Side-chain swaps in a nanobody against a Methanobrevibacter SseB domain protein

The target was the SseB protein N-terminal domain-containing protein from Methanobrevibacter.

Target sequence: MEINIEELKKVTLYCPTYKVDDDMNFIAFGDENNFKIAVFTTEEKYEAGYEYLKLDQQEQEYSLYTTDMELFIELAVNDDGFSGLIVNLPEDNMIVDSEKLASLK

Starting nanobody, numbered sequentially along the chain: QVQLQESGGGLVQSGGSLRLSCAASRNSGTIVRFGWYRQAPGNQRELVASISDDGSTNYVDSVKGRFTISRDIAENTVYLQMNSLNPEDTAVYYCKGILRRSPVVFDYWGKGTQVTVSS

Computed backbone of the complex, before any changes:
């Protein structure tokens, strides 16, 4: 399905999150100078990713957070270390790089 | 990239004391939690003590009253004062730091320092 730019901004993203000292955090891959954040486009994809990443076996407790693309567009504009999204692990494993995200602003 | 460097390990007699230090590299960003972990041969690495940026601390029961974790925010350094040491405290002690880069965090580990308590 083709999604135009304005529809892409409104796509609901299902995100595994956890708390560190009462602050919510996304799952990131990489380091502080080059990291990507794991997100999912449906609850079904989120549940598959939850199992793939073995989030029930981790020290911290994970919760579902829903948001939209605007949060990550702003992150791409404001944080040079953020390099993009990893979408729908494990099956789709699609990368939306931060330059593409920033272009949607 | 955060680098953590432990120091202060060594050989000590039972009942003695040691003070471990762990310095985080300059410009490491915000380290919101430091922890000390230890691993004896044949065992899993276990948490010993942690300290958050608000000063709250947590200790494993076996070290409560004997060990004290503290930090120097200005020097980006965490300490573990270890008193009344016994041979079961013998292990490699590792420093762990949690760097926050809102809205994400990163974990970093030191290389470890050996603590040996003789009977």
């Amino acid at each position: 399905m083709e999604i135009n730019i304005e529809e892409l901004k409104k796509v609901t993203l299902y995100c595994p999150t956890y708390k560190v000292d009462d602050d919510m955090n996304f799952i990131a891959f990489g380091d502080e100078n080059n990291f990507k954040i794991a997100v999912f486009t449906t609850e079904e994809k989120y549940e598959a990713g939850y199992e793939y990443l073995k989030l029930d076996q981790q020290e911290q407790e994970y919760s579902l957070y829903t948001t939209d693309m605007e949060l990550f567009i702003e992150l791409a504009v404001n944080d040079d270390g953020f390099s993009g999204l990893i979408v729908n692990l494990p099956e789709d494993n699609m990368i939306v790089d931060s330059e593409k995200l920033a272009s949607l602003k | 990239q955060v680098q953590l460097q432990e120091s202060g390990g060594g050989l000590v007699q039972s009942g003695g004391s040691l003070r471990l230090s762990c310095a985080a590299s300059r410009n490491s960003g915000t380290i919101v939690r430091f922890g000390w972990y230890r691993q004896a041969p044949g065992n899993q690495r276990e948490l010993v003590a942690s300290i958050s940026d608000d000063g709250s601390t947590n200790y494993v029961d076996s070290v409560k009253g004997r060990f004290t974790i503290s930090r120097d925010i200005a020097e980006n350094t965490v300490y573990l004062q270890m008193n009344s040491l016994n041979p079961e405290d013998t292990a490699v002690y590792y420093c762990k730091g949690i760097l926050r880069r809102s809205p994400v965090v990163f974990d970093y580990w030191g290389k470890g320092t050996q603590v040996t308590v003789s009977s």

All structures and binding effects here were computed, and none was measured in an experiment.

The first mutant combined R33K and V104N. In the starting design, which served as the baseline, Arg33 of CDR1 formed a salt bridge with the target's Asp21, and Val104 of CDR3 lay against the target's Phe26, Ala28, Phe35 and Ile37. The pair was predicted to impair binding, and no reliable complex emerged. A polar amide probably suited that hydrophobic patch poorly, though the lysine may have contributed.

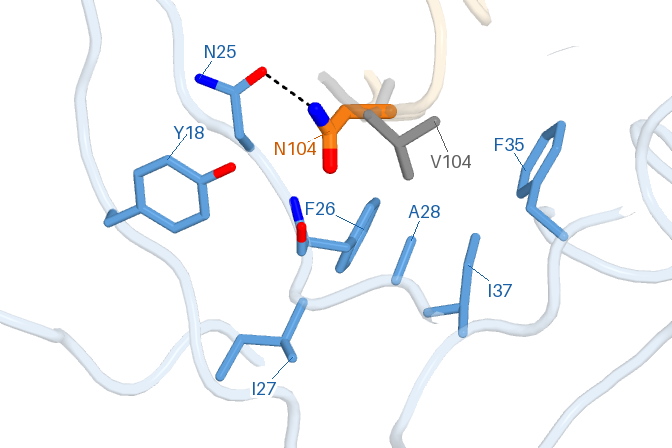
V104N near the target's Phe26, Ala28, Phe35 and Ile37, with the old side chain gray, the new one orange and target residues blue. In every panel, a dashed line is a polar contact in that particular model; the text goes by what most predictions agree on, which may be fewer bonds.

V104I alone added one carbon to the nanobody side chain in that same patch. This was predicted to diminish binding, and the binding geometry became uncertain. Isoleucine is also hydrophobic and beta-branched, so the likely problem was a lack of room.

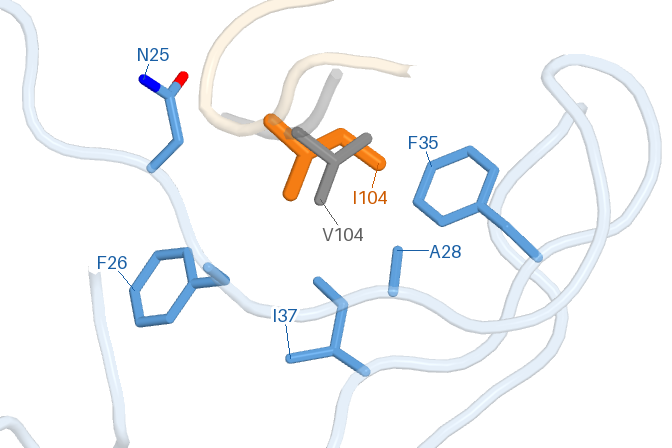
V104I beside the target's Phe26, Ala28, Phe35 and Ile37.

P103V replaced a CDR3 proline that touched the target's Phe26 and Leu75 and made a main-chain hydrogen bond with Phe26. The swap was predicted to improve binding and entered the baseline. Valine kept both Phe26 contacts but lost Leu75. Nearby, the nanobody's Arg100 gained a hydrogen bond to the target's Asn25, while Arg101 gained contact with the target's Phe35 and a salt bridge with Asp80. Removing the proline ring may have let the loop settle more favorably.

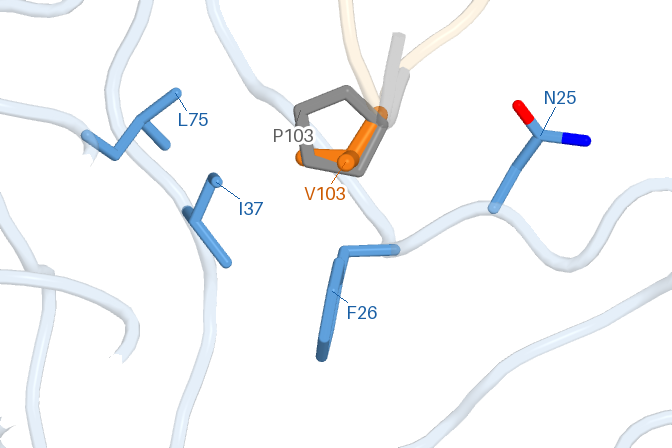
P103V with the target's Asn25, Phe26, Ile37 and Leu75.

N27D and R100N came together. Asn27 of CDR1 only grazed the target's Glu32, whereas Arg100 of CDR3 lay against the target's Asp23, formed a salt bridge with it and hydrogen-bonded to Asn25. The mutant was predicted to diminish binding sharply and could not be placed reliably. Each swap made the nanobody more negative beside an acidic surface, a plausible cause that could not be pinned on either alone.

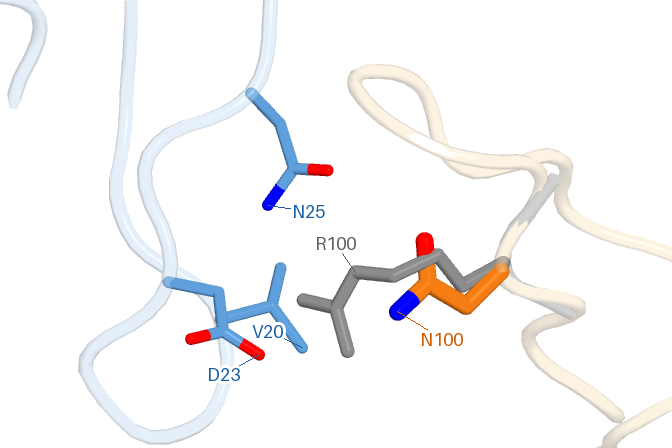
R100N with the target's Val20, Asp23 and Asn25.

S28N changed a CDR1 serine that hydrogen-bonded to the target's Asn33. Asparagine was predicted to boost binding, so it was carried forward. It made a hydrogen bond to the same partner, and the contacts did not explain the gain.

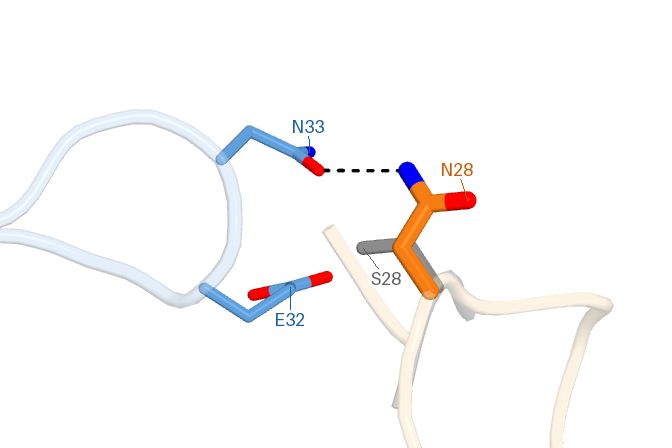
S28N near the target's Glu32 and Asn33.

The next mutant paired R33K with R101N. The nanobody's Arg33 still bridged to the target's Asp21. Arg101 bridged to the target's Asp79 and Asp80, rested on Phe35 and hydrogen-bonded to the backbone of Glu32. Together the swaps were predicted to impair binding severely, leaving no trustworthy complex. Losing the charge facing two aspartates was a likely cause, although R33K was never tested alone.

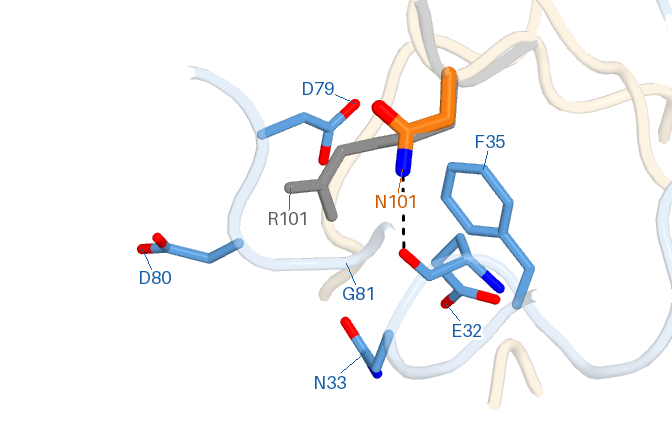
R101N with the target's Glu32, Phe35, Asp79 and Asp80.

N28M put a nonpolar side chain where the nanobody's Asn28 hydrogen-bonded to the target's Asn33. It was predicted to diminish binding greatly, and the model settled on no clear orientation. Serine and asparagine had both supplied that bond, which suggested a need for a small polar residue.

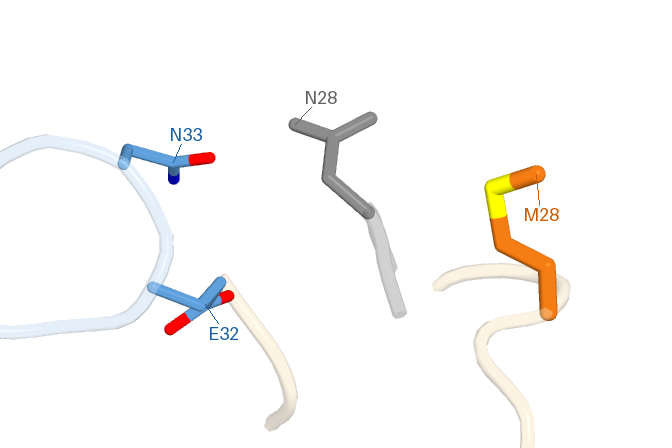
N28M, overlaid on the baseline pose, near the target's Glu32 and Asn33.

L99H and V104Y changed two CDR3 residues. Leu99 lay against the target's Glu32, and Val104 occupied the patch around the target's Phe26 and Phe35. This combination was predicted to impair binding heavily and gave no dependable structure. Tyrosine was probably too large where even isoleucine had fared poorly, but the histidine's share remained unknown.

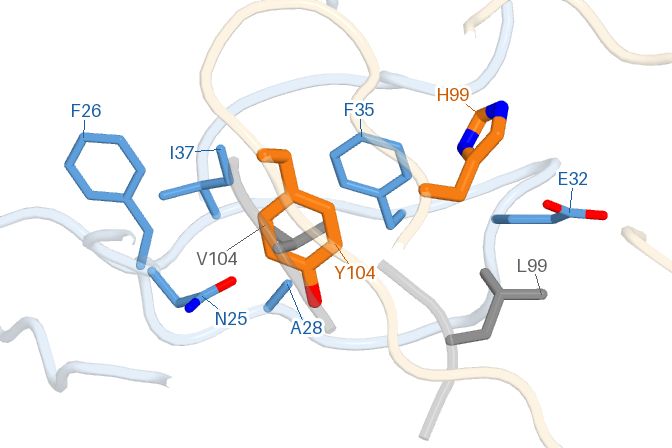
V104Y and L99H with the target's Phe26, Ala28, Glu32, Phe35 and Ile37.

R101Y and S102D altered the part of CDR3 facing the target's Asp79 and Asp80. Arg101 formed salt bridges with both, and Ser102 hydrogen-bonded to Asp79. The swaps were predicted to diminish binding steeply, with no credible docking arrangement. Removing a positive charge and adding a negative one presumably turned attraction into repulsion, though the two effects were not separated.

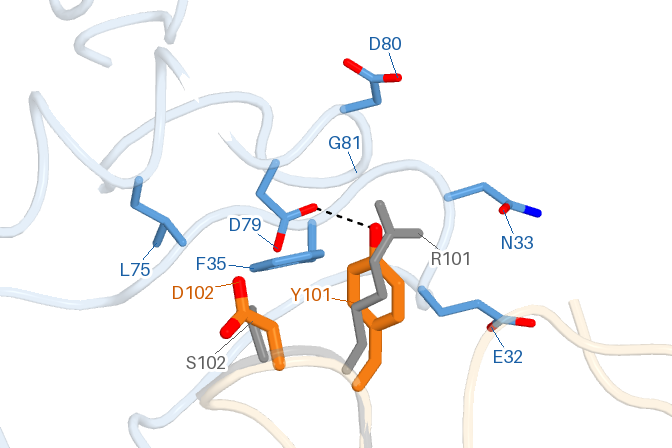
R101Y and S102D with the target's Phe35, Asp79 and Asp80.

F106H replaced a CDR3 phenylalanine that spread across the target's Ala28, Gly30, Asp31, Glu32 and Phe35. Histidine was predicted to impair binding badly, and the nanobody's position was unresolved. The smaller, more polar ring likely could not reproduce that broad nonpolar contact.

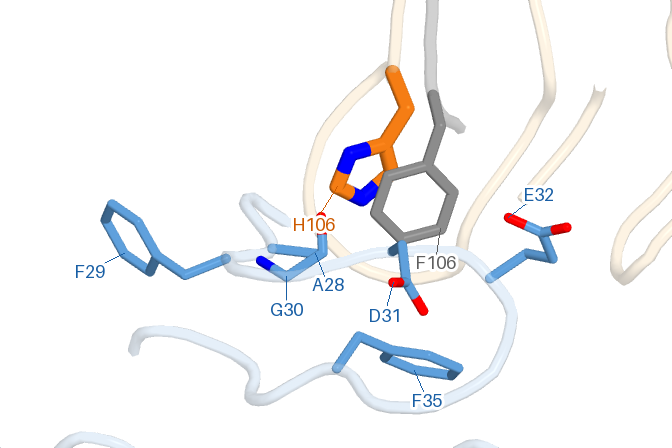
F106H, overlaid on the baseline pose, with the target's Ala28, Gly30, Asp31, Glu32 and Phe35.

D54S was combined with V103I. Asp54 of CDR2 had no persistent target contact, while Val103 touched the target's Phe26 and shared a main-chain hydrogen bond with it. The mutant was predicted to boost binding and became the baseline. Ile103 kept those contacts and also reached the target's Ile37 and Leu75, while Ser54 stayed clear of the target. The nanobody's Ser102 lost its bond to the target's Asp79, and Val105 lost contact with the target's Val20. Fuller hydrophobic packing may have outweighed these losses, but shedding a negative charge could also have helped.

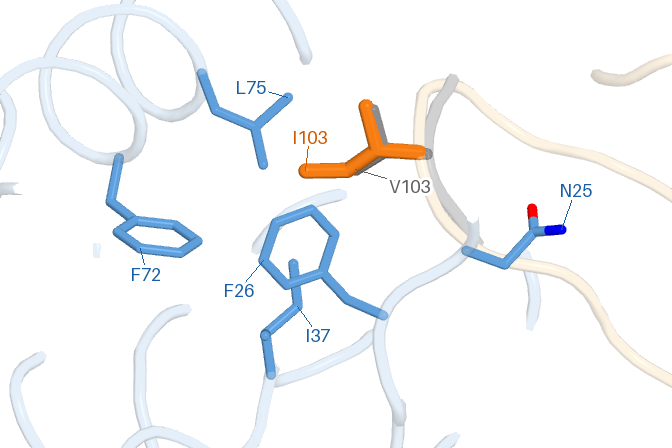
V103I with the target's Phe26, Ile37, Phe72 and Leu75.

R100I removed the CDR3 arginine that now lay against the target's Asp23, bridged to it, and hydrogen-bonded to Asn25 and the backbone of Met24. This single swap was predicted to diminish binding drastically, and no well-defined complex formed in the model. Together with the earlier Asn100 mutant, it suggested that this site needed a long, positively charged hydrogen-bond donor.

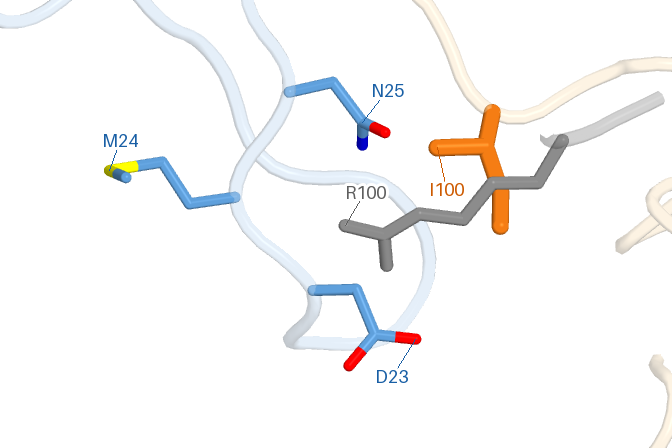
R100I, overlaid on the baseline pose, with the target's Asp23, Met24 and Asn25.

F34M in CDR1 and D53L in CDR2 changed residues that had no lasting contact with the target in the baseline. They were predicted to leave binding essentially unchanged and were not kept. Neither new side chain engaged the target steadily, which probably accounted for the indifference.

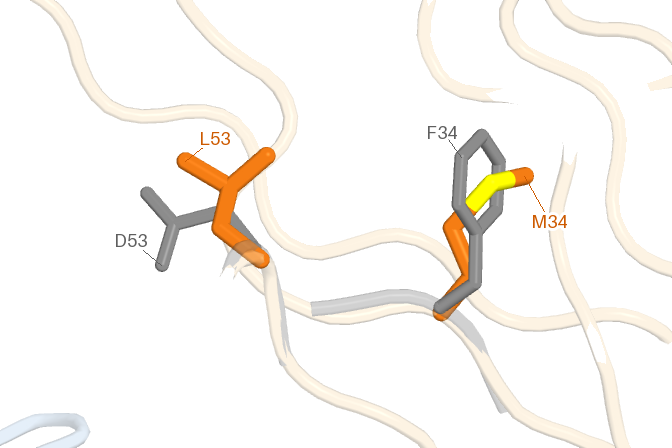
F34M and D53L, with no target residue close enough to be drawn.

F106L returned to the CDR3 ring that covered the target's Ala28, Gly30, Asp31, Glu32 and Phe35. Leucine was predicted to impair binding. It picked up the target's Phe29 but lost Gly30 and Phe35. Despite a few new contacts elsewhere, the nanobody's Arg33 lost its salt bridge with the target's Asp21, and Arg100 lost its packing against the target's Asp23 and its bond to Met24. The full phenyl ring seemed to help seat the whole nanobody, which hydrophobicity alone did not achieve.

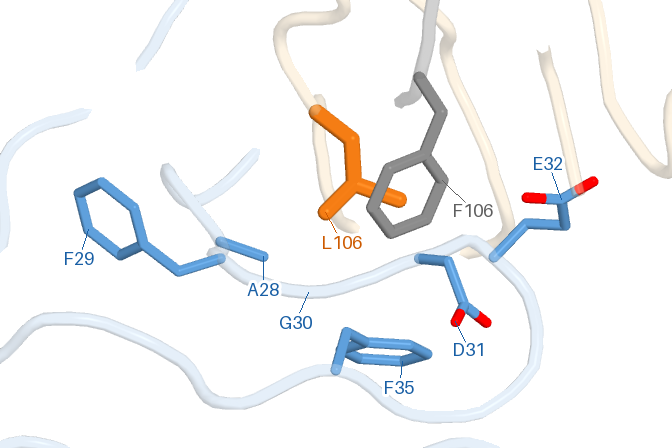
F106L with the target's Ala28, Phe29, Gly30, Asp31, Glu32 and Phe35.

Y108W enlarged a CDR3 tyrosine that hydrogen-bonded to the target's Glu32. The swap was predicted to diminish binding. Tryptophan leaned on the target's Asp31 and made no bond to Glu32, so the tyrosine hydroxyl was apparently worth more than extra ring surface.

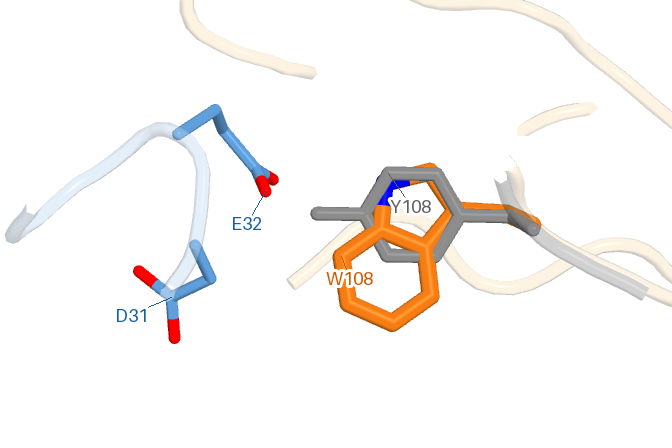
Y108W beside the target's Asp31 and Glu32.

R101K and V105T were made together in CDR3. Arg101 held its two salt bridges, its contact with the target's Phe35 and its bond to the Glu32 backbone, while Val105 touched the target's Tyr18 and Asn25. The pair was predicted to improve binding, and both joined the baseline. Lys101 gave up the backbone bond but still bridged to the target's Asp79 and Asp80, and packed along Glu32, Phe35 and Asp79. Thr105 stayed against the target's Asn25 and hydrogen-bonded to Tyr18 through both side chain and backbone. The nanobody's Asn28 also gained a bond to the target's Asp80. Retained charge and added hydrogen bonds plausibly explained the gain, without singling out either swap.

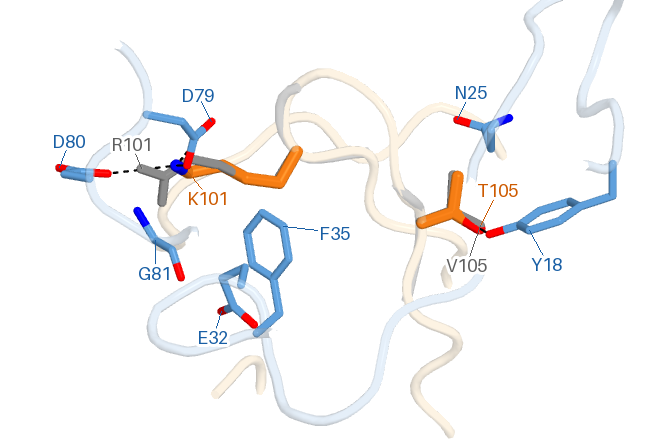
R101K and V105T with the target's Tyr18, Asn25, Glu32, Phe35, Asp79 and Asp80.

V32Y enlarged a CDR1 valine that only brushed the target's Val20 and Asp21. It was predicted to impair binding. Yet tyrosine packed against the target's Val20, Asp21 and Asp23 and hydrogen-bonded to Asp23 and the Val20 backbone, so the contacts did not account for the decline.

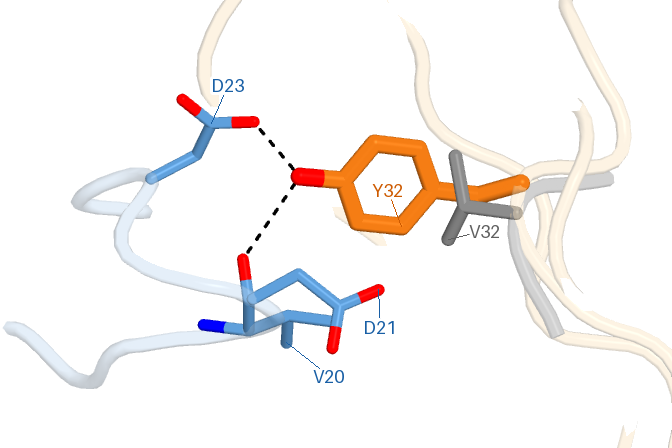
V32Y with the target's Val20, Asp21 and Asp23.

The best design carried S28N, D54S, R101K, P103I and V105T. It was predicted to improve binding greatly over the start, and its interface was modelled with confidence.

Final nanobody: QVQLQESGGGLVQSGGSLRLSCAASRNNGTIVRFGWYRQAPGNQRELVASISDSGSTNYVDSVKGRFTISRDIAENTVYLQMNSLNPEDTAVYYCKGILRKSIVTFDYWGKGTQVTVSS

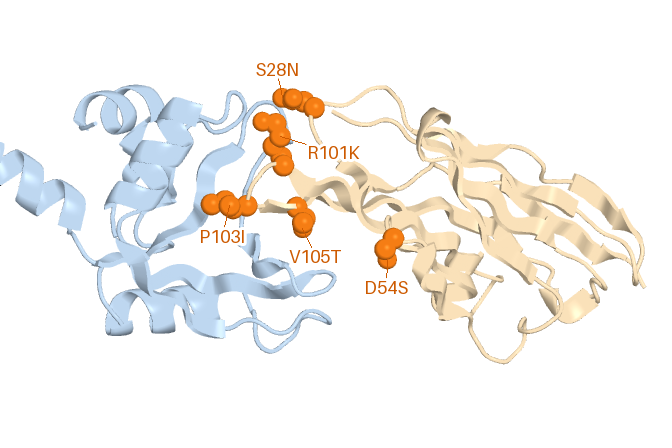
The final complex, with the target pale blue, the nanobody pale orange and side chains that differ from the start as orange spheres.

Overall, the predictions favored a CDR3 with a closely fitted hydrophobic core flanked by positive charges. The core was Ile103 against the target's Phe26, Ile37 and Leu75, a compact Val104 in the patch between the target's Phe26 and Phe35, and Phe106 across the target's loop from Ala28 to Glu32. The charges were Arg100 facing the target's Asp23 and lysine or arginine at nanobody position 101 facing the target's Asp79 and Asp80, with Arg33 of CDR1 retained opposite the target's Asp21. At the rim, the favored design had hydrogen bonds from Asn28, Thr105 and Tyr108 to the target's Asn33, Tyr18 and Glu32, respectively. On the nanobody, the predictions argued against extra bulk at 32, 104 or 108, smaller side chains at 106 and methionine at 28, and against losing positive charge or adding negative charge beside the target's acidic residues.